# A nanobody against a bacterial multi-ubiquitin domain-containing protein

The starting design is a nanobody that sets all three binding loops against a bacterial multi-ubiquitin domain-containing protein, covering a nonpolar patch beside an acidic residue. Every structure and binding effect here is inferred by computation, not measured.

Target: MSEHQTAEVDDDNVVDLLDVEECGKAGRKPPKARRYRIRIDKERYVVEVPEMTGRALLVLAGKTPPEQFTISQKLRGGQTETIGLDDVADFTRRGVERFMTLPLDQTEG

Starting nanobody: QLQLVESGGGLVQAGGSMRLSCAASRNIEFYSVGWHRQAPGKQRELVAKILLGYTSYADSVKGRFTISRDNTKNTVYLQMNSLKVEDTAVYYCAARFLGREPYYWGQGTQVTVSS

The predicted pose of the binder on its target:
């Protein structure tokens, strides 16, 4: 028989708004929240999902078509990770601070 | 403008199943799409919501209802199993871009569950 904990209670005890950058810089594990504030480049956005693909993040930030941009996440401690268009960025992961976009370089040499 | 058209409602016996469809007039990949219901004399309530593969459900329908989306058909579905008389309501499809304003609403479809 499954644990009772997952079925009925969490909505009443859920944080209303989580600031992902603040939580990531502090090194805290983000709690489950109804809304997440995320930073993409210099702008902040509020979303009602705990995760988004790289494609969805680019669309949210107005970087369209998303195939012409890259997106990366900055983690606590200075590491950056490129997020593929169909890869998922998890806002509840410890240490996520912000997202950064760049246009794809279409010139060689 | 986004237009939503619900279909699939009707009369069903308690314990039965029914699937509702919400056809959108354009691509809905980046829209939050939800099913709401309003029983006579009651307030409209959110039943189920889907955004970017993330789903959520009202406690009263968890385990019985499933929301899904087919982006190639611009359609969101509500599969309703183990139906109860208290599920009787007009069901409305609603959508908004990534949770932003405005909401777009369909005209509703009647679901009647008889004992």

Numbering runs sequentially along each chain, without an antibody scheme. In CDR1, F30 rests on the target's helical residues R55, A56 and V59. In CDR2, L51 meets target V49, L52 meets M52 and A56, and Y54 covers V49 and P50. In CDR3, L98 lies against target M52 and L60. Binder K49 and R96 both form salt bridges with target E48.

Each variant is made from, and compared with, the best design so far, called the template.

## E29D/F97Y/R100K

How would you characterise the binding outcome of E29D/F97Y/R100K?

Prediction: Impaired binding.

Binder E29 has no steady contact, while F97 grazes target V59 and R100 grazes target Y45 and L60. The changes preserve charge and aromatic character, yet the variant cannot be placed reliably. Such light contacts do not explain why.

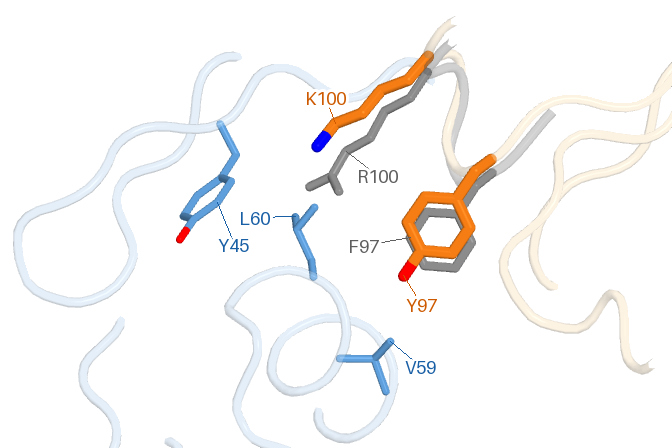
R100K and F97Y overlaid on the template's pose near target Y45, V59 and L60, with old side chains gray, new ones orange and target residues blue. The close-ups each come from a single predicted structure, whose polar contacts are dashed; a bond that most other predictions lack is treated as absent in the text.

## F30Y/Y54R/L98V

True or false: would F30Y/Y54R/L98V favor binding relative to the template?

Prediction: False; it would disfavor binding.

All three original side chains cover nonpolar target surface, and no dependable pose remains. Shorter valine may fail to span target M52 and L60, though that change is not isolated.

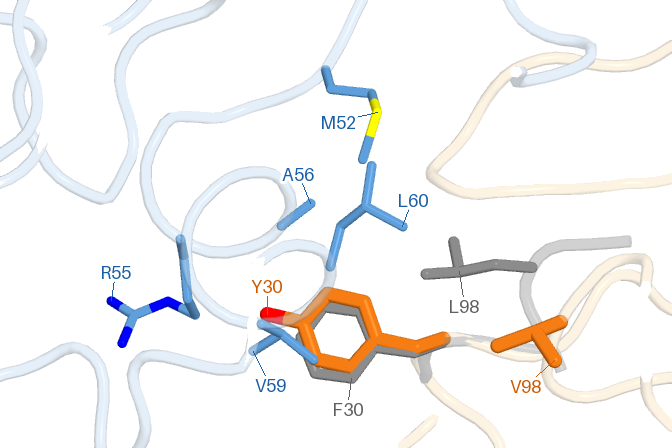
F30Y and L98V overlaid on the template's pose near target M52, A56, V59 and L60.

## F30N/L51K/R100S

Could you kindly tell me whether F30N/L51K/R100S loses or gains affinity?

Prediction: It loses affinity.

Its placement becomes uncertain. Polar asparagine and charged lysine plausibly make poor partners for target V59 and V49, which binder F30 and L51 cover in the template.

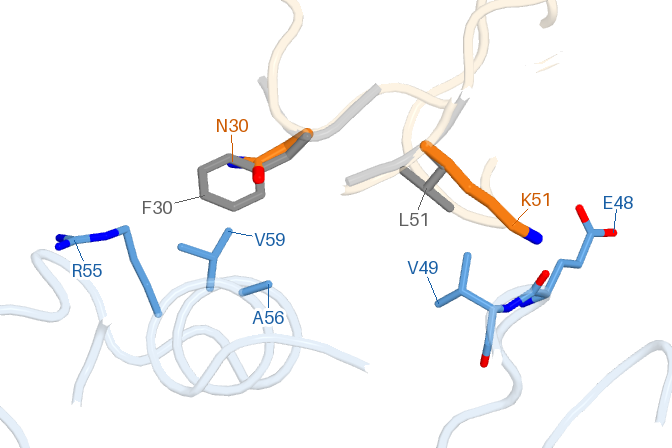
F30N and L51K overlaid on the template's pose near target E48, V49, A56 and V59.

## F30Y

How does F30Y look for binding?

Prediction: Unremarkable, with binding about unchanged.

Tyrosine adds a hydroxyl but keeps the ring. The pose shifts, and contact with target R55 goes, but staying on A56 and V59 apparently suffices. The template keeps F30.

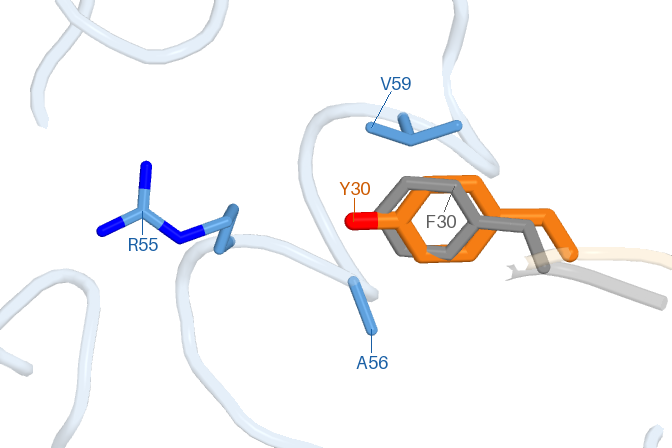
F30Y beside target R55, A56 and V59.

## L52F

Could L52F strengthen the nanobody's hold on the target?

Prediction: No, binding likely stays level.

Leucine touches target M52 and A56, whereas phenylalanine touches V49. One nonpolar contact seems to substitute for another, and the change is not kept.

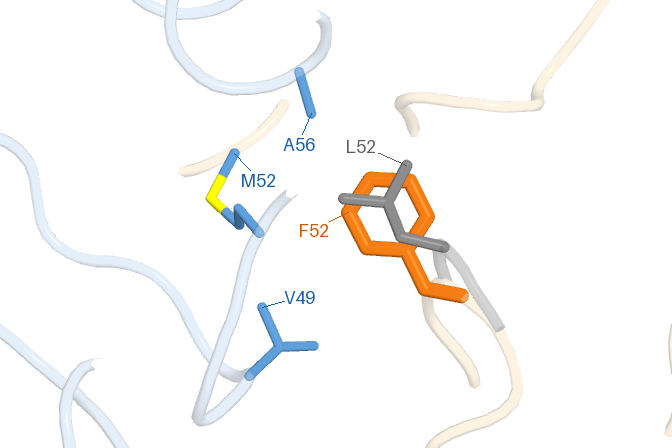
L52F beside target V49, M52 and A56.

## R100G

If R100G were built, would it beat the template at binding?

Prediction: Probably not; it would fall short.

Arginine only brushes target Y45 and L60, yet the glycine variant finds no convincing pose. The side chain may help shape CDR3, but the contacts cannot settle this.

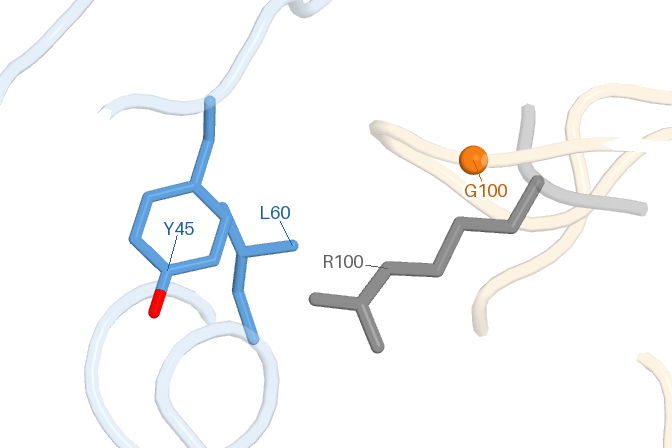
R100G near target Y45 and L60.

## F30I/F97M/G99F

What is the binding outcome of F30I/F97M/G99F?

Prediction: Impaired binding.

Two rings near target V59 disappear, and another appears at binder position 99, which has no steady contact in the template. No reliable pose emerges. Lost packing or a CDR3 distorted by losing glycine could be responsible.

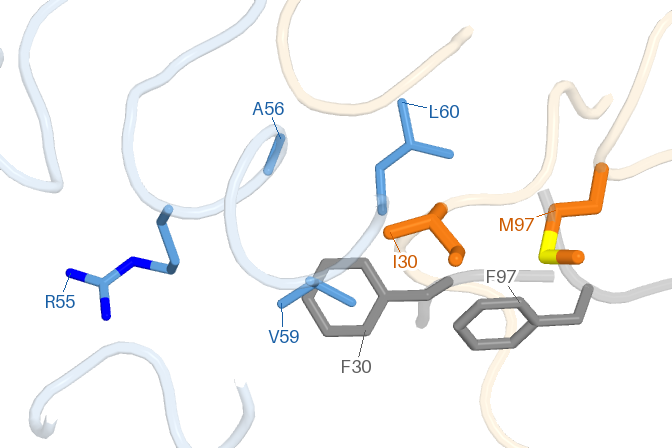
F30I and F97M near target R55, A56, V59 and L60.

## L52T/Y54G/L98Y

True or false: would L52T/Y54G/L98Y favor binding?

Prediction: False; it would disfavor binding.

CDR2 gives up side-chain bulk that covers target V49, P50, M52 and A56, while CDR3 gains bulk near M52 and L60. Either could explain why the pose becomes uncertain.

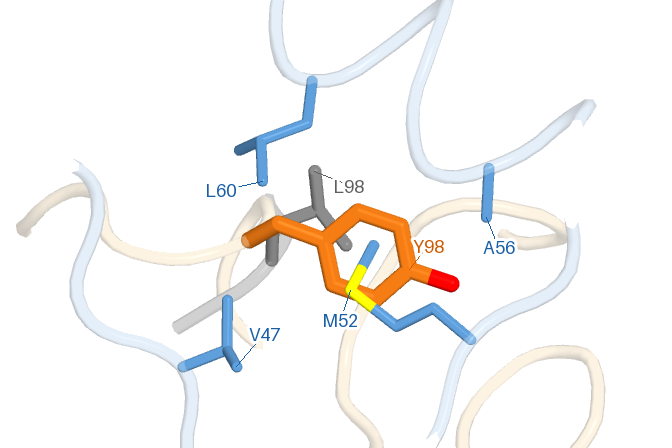
L98Y near target V47, M52, A56 and L60.

## F30S/R96T/L98F

Would you please tell me whether F30S/R96T/L98F gains or loses affinity?

Prediction: It loses affinity.

Serine lacks the ring that covers the target helix, threonine cannot form a salt bridge with target E48, and phenylalanine may crowd target M52. The variant has no trustworthy pose, and these effects cannot be separated.

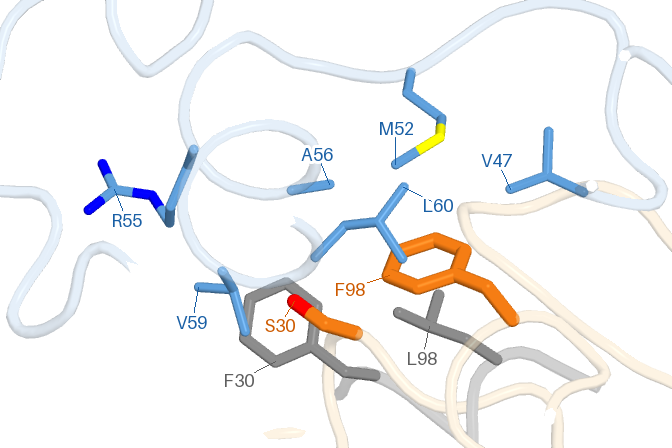
L98F and F30S near target M52, A56, V59 and L60.

## L98Y

How does L98Y alone look for binding?

Prediction: Poor; binding deteriorates.

This single change is enough to leave the pose unresolved. The spot that leucine fills against target M52 and L60 probably suits a rigid, polar-tipped ring badly.

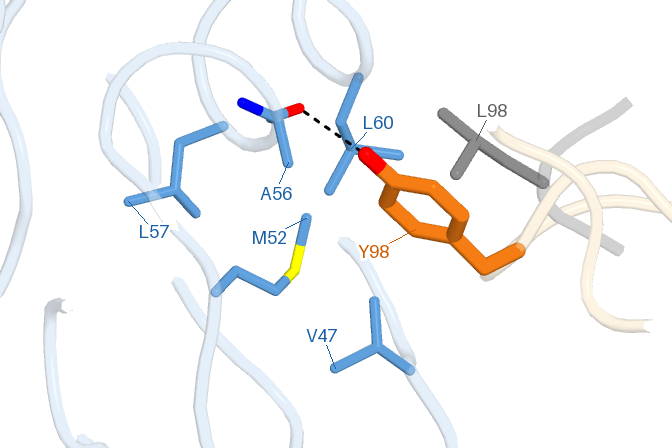
L98Y among target V47, M52, A56, L57 and L60.

## Y54M/L98N/R100Y

Could Y54M/L98N/R100Y boost binding?

Prediction: No, it likely reduces binding.

The ring over target V49 and P50 goes, binder R100 is replaced, and a polar amide stands in for the leucine on target M52 and L60. Any of these might account for the lack of a clear pose.

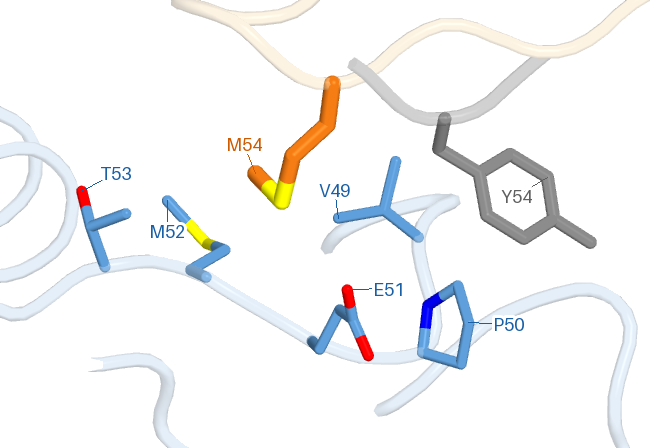
Y54M near target V49, P50 and E51.

## Y54R

Supposing Y54R were built, would it outdo the template?

Prediction: Probably not; they would be about even.

Arginine keeps tyrosine's contacts with target V49 and P50 and adds a salt bridge to E51. As the pose shifts, binder F97 gains target L60, but binder L52 loses target A56. Gains and losses seem to cancel, so the starting design remains the template.

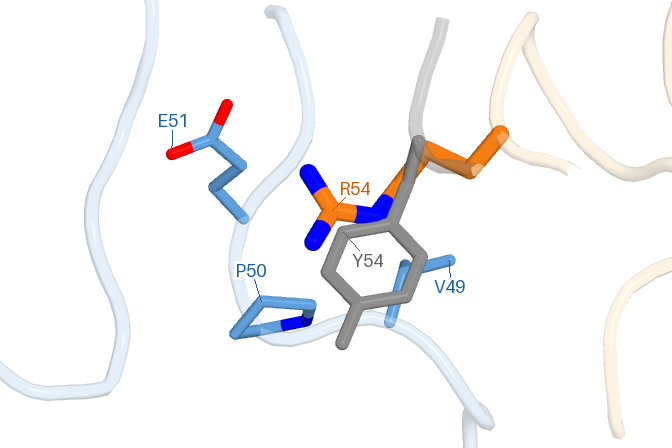
Y54R beside target V49, P50 and E51.

## L98M

How would you characterise the effect of L98M?

Prediction: Improved binding.

Methionine retains leucine's contacts with target M52 and L60 and, in a shifted pose, also reaches A56. Its flexible, unbranched chain probably follows this nonpolar surface more closely. L98M enters the template.

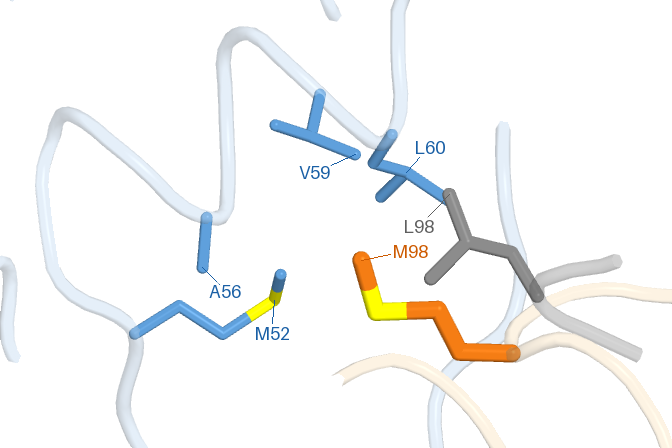
L98M beside target M52, A56, V59 and L60.

## F30Y on the L98M template

True or false: would F30Y favor binding on this template?

Prediction: True.

Here both phenylalanine and tyrosine rest on target A56 and V59. The pose shifts, but the contacts do not explain the gain. Since the same change is neutral in the starting design, its value appears to depend on binder M98. F30Y is carried forward.

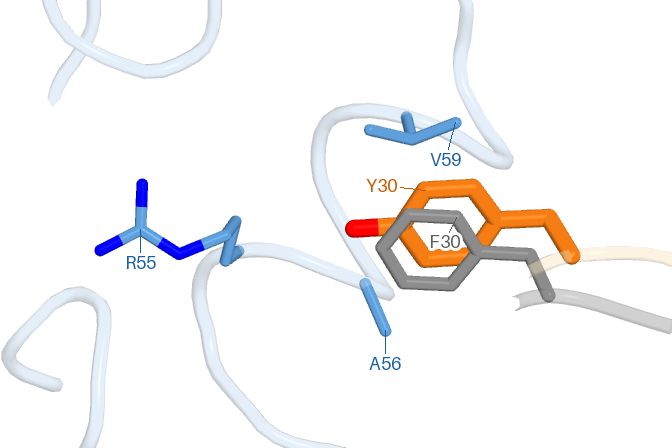
F30Y near target R55, A56 and V59.

## G53R

May I ask whether G53R loses or gains affinity?

Prediction: It loses a great deal.

Glycine makes no steady contact, whereas arginine forms a salt bridge with target E51, so the contacts do not account for the loss. Perhaps this CDR2 needs glycine's backbone freedom in its present setting. The template is unchanged.

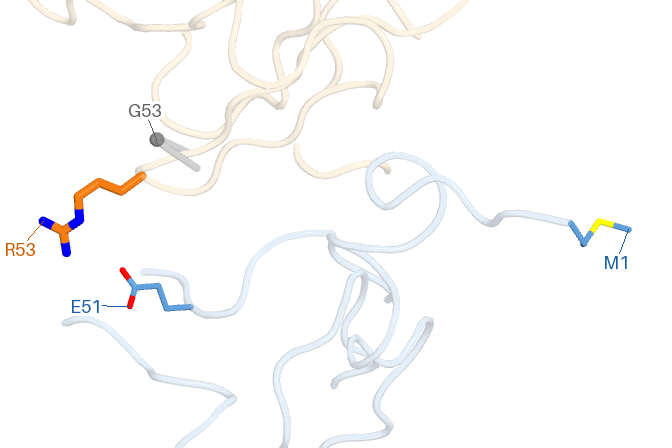
G53R near target M1 and E51.

## L52F/G53R/P102D

How does L52F/G53R/P102D look for binding?

Prediction: Very promising; binding improves greatly.

Binder L52 touches only target M52 in this template, while F52 spans V49, M52 and A56. Binder R53 again pairs with target E51 and also leans on H4. Neither proline nor aspartate at binder position 102 makes steady contact.

Earlier, L52F alone is neutral and G53R alone is costly. The ring may seat CDR2 so that arginine fits, or P102D may act indirectly; no change can take sole credit. All three are kept.

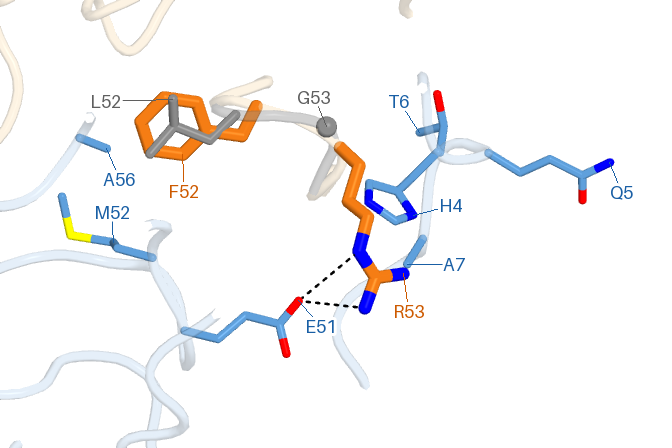
L52F and G53R near target H4, E51, M52 and A56.

## The resulting design

The best design overall is F30Y/L52F/G53R/L98M/P102D, predicted to bind far better than the start, with a confidently modelled interface.

Final nanobody: QLQLVESGGGLVQAGGSMRLSCAASRNIEYYSVGWHRQAPGKQRELVAKILFRYTSYADSVKGRFTISRDNTKNTVYLQMNSLKVEDTAVYYCAARFMGREDYYWGQGTQVTVSS

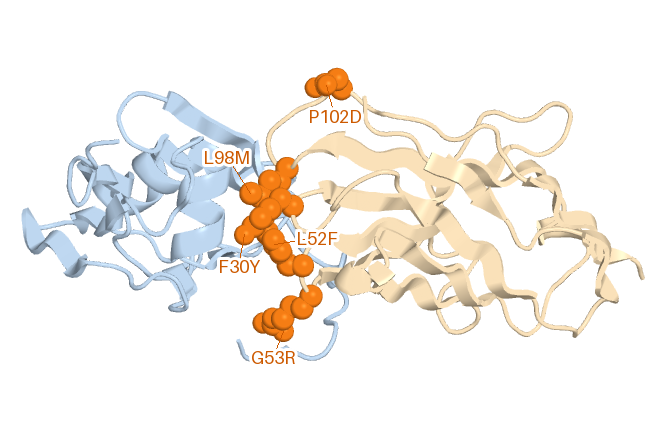
The whole complex, with the target pale blue, the binder pale orange and the side chains changed from the start as orange spheres.

## What this target wants

The predictions favor nonpolar cover over target V49, M52, A56, V59 and L60. That means an aromatic ring at binder position 30, leucine at 51 and flexible methionine at 98. Tyrosine at 30 is favored alongside M98, and phenylalanine at 52 alongside R53 and D102.

Around this patch, they favor positive and hydrogen-bonding partners for the target's acids. In the final model, binder K49 and R96 form salt bridges with target E48, to which binder S32 adds a hydrogen bond. Target E51 pairs with binder R53 and hydrogen-bonds to binder Y54, whose ring covers target V49 and P50. Framework K62 pairs with target D11.

They argue against tyrosine at 98, glycine at 100 and G53R on its own. Combinations that remove the ring at 30 or replace R100 also fare worse. An added salt bridge is no guarantee of predicted gain, so judge each change together with the residues around it.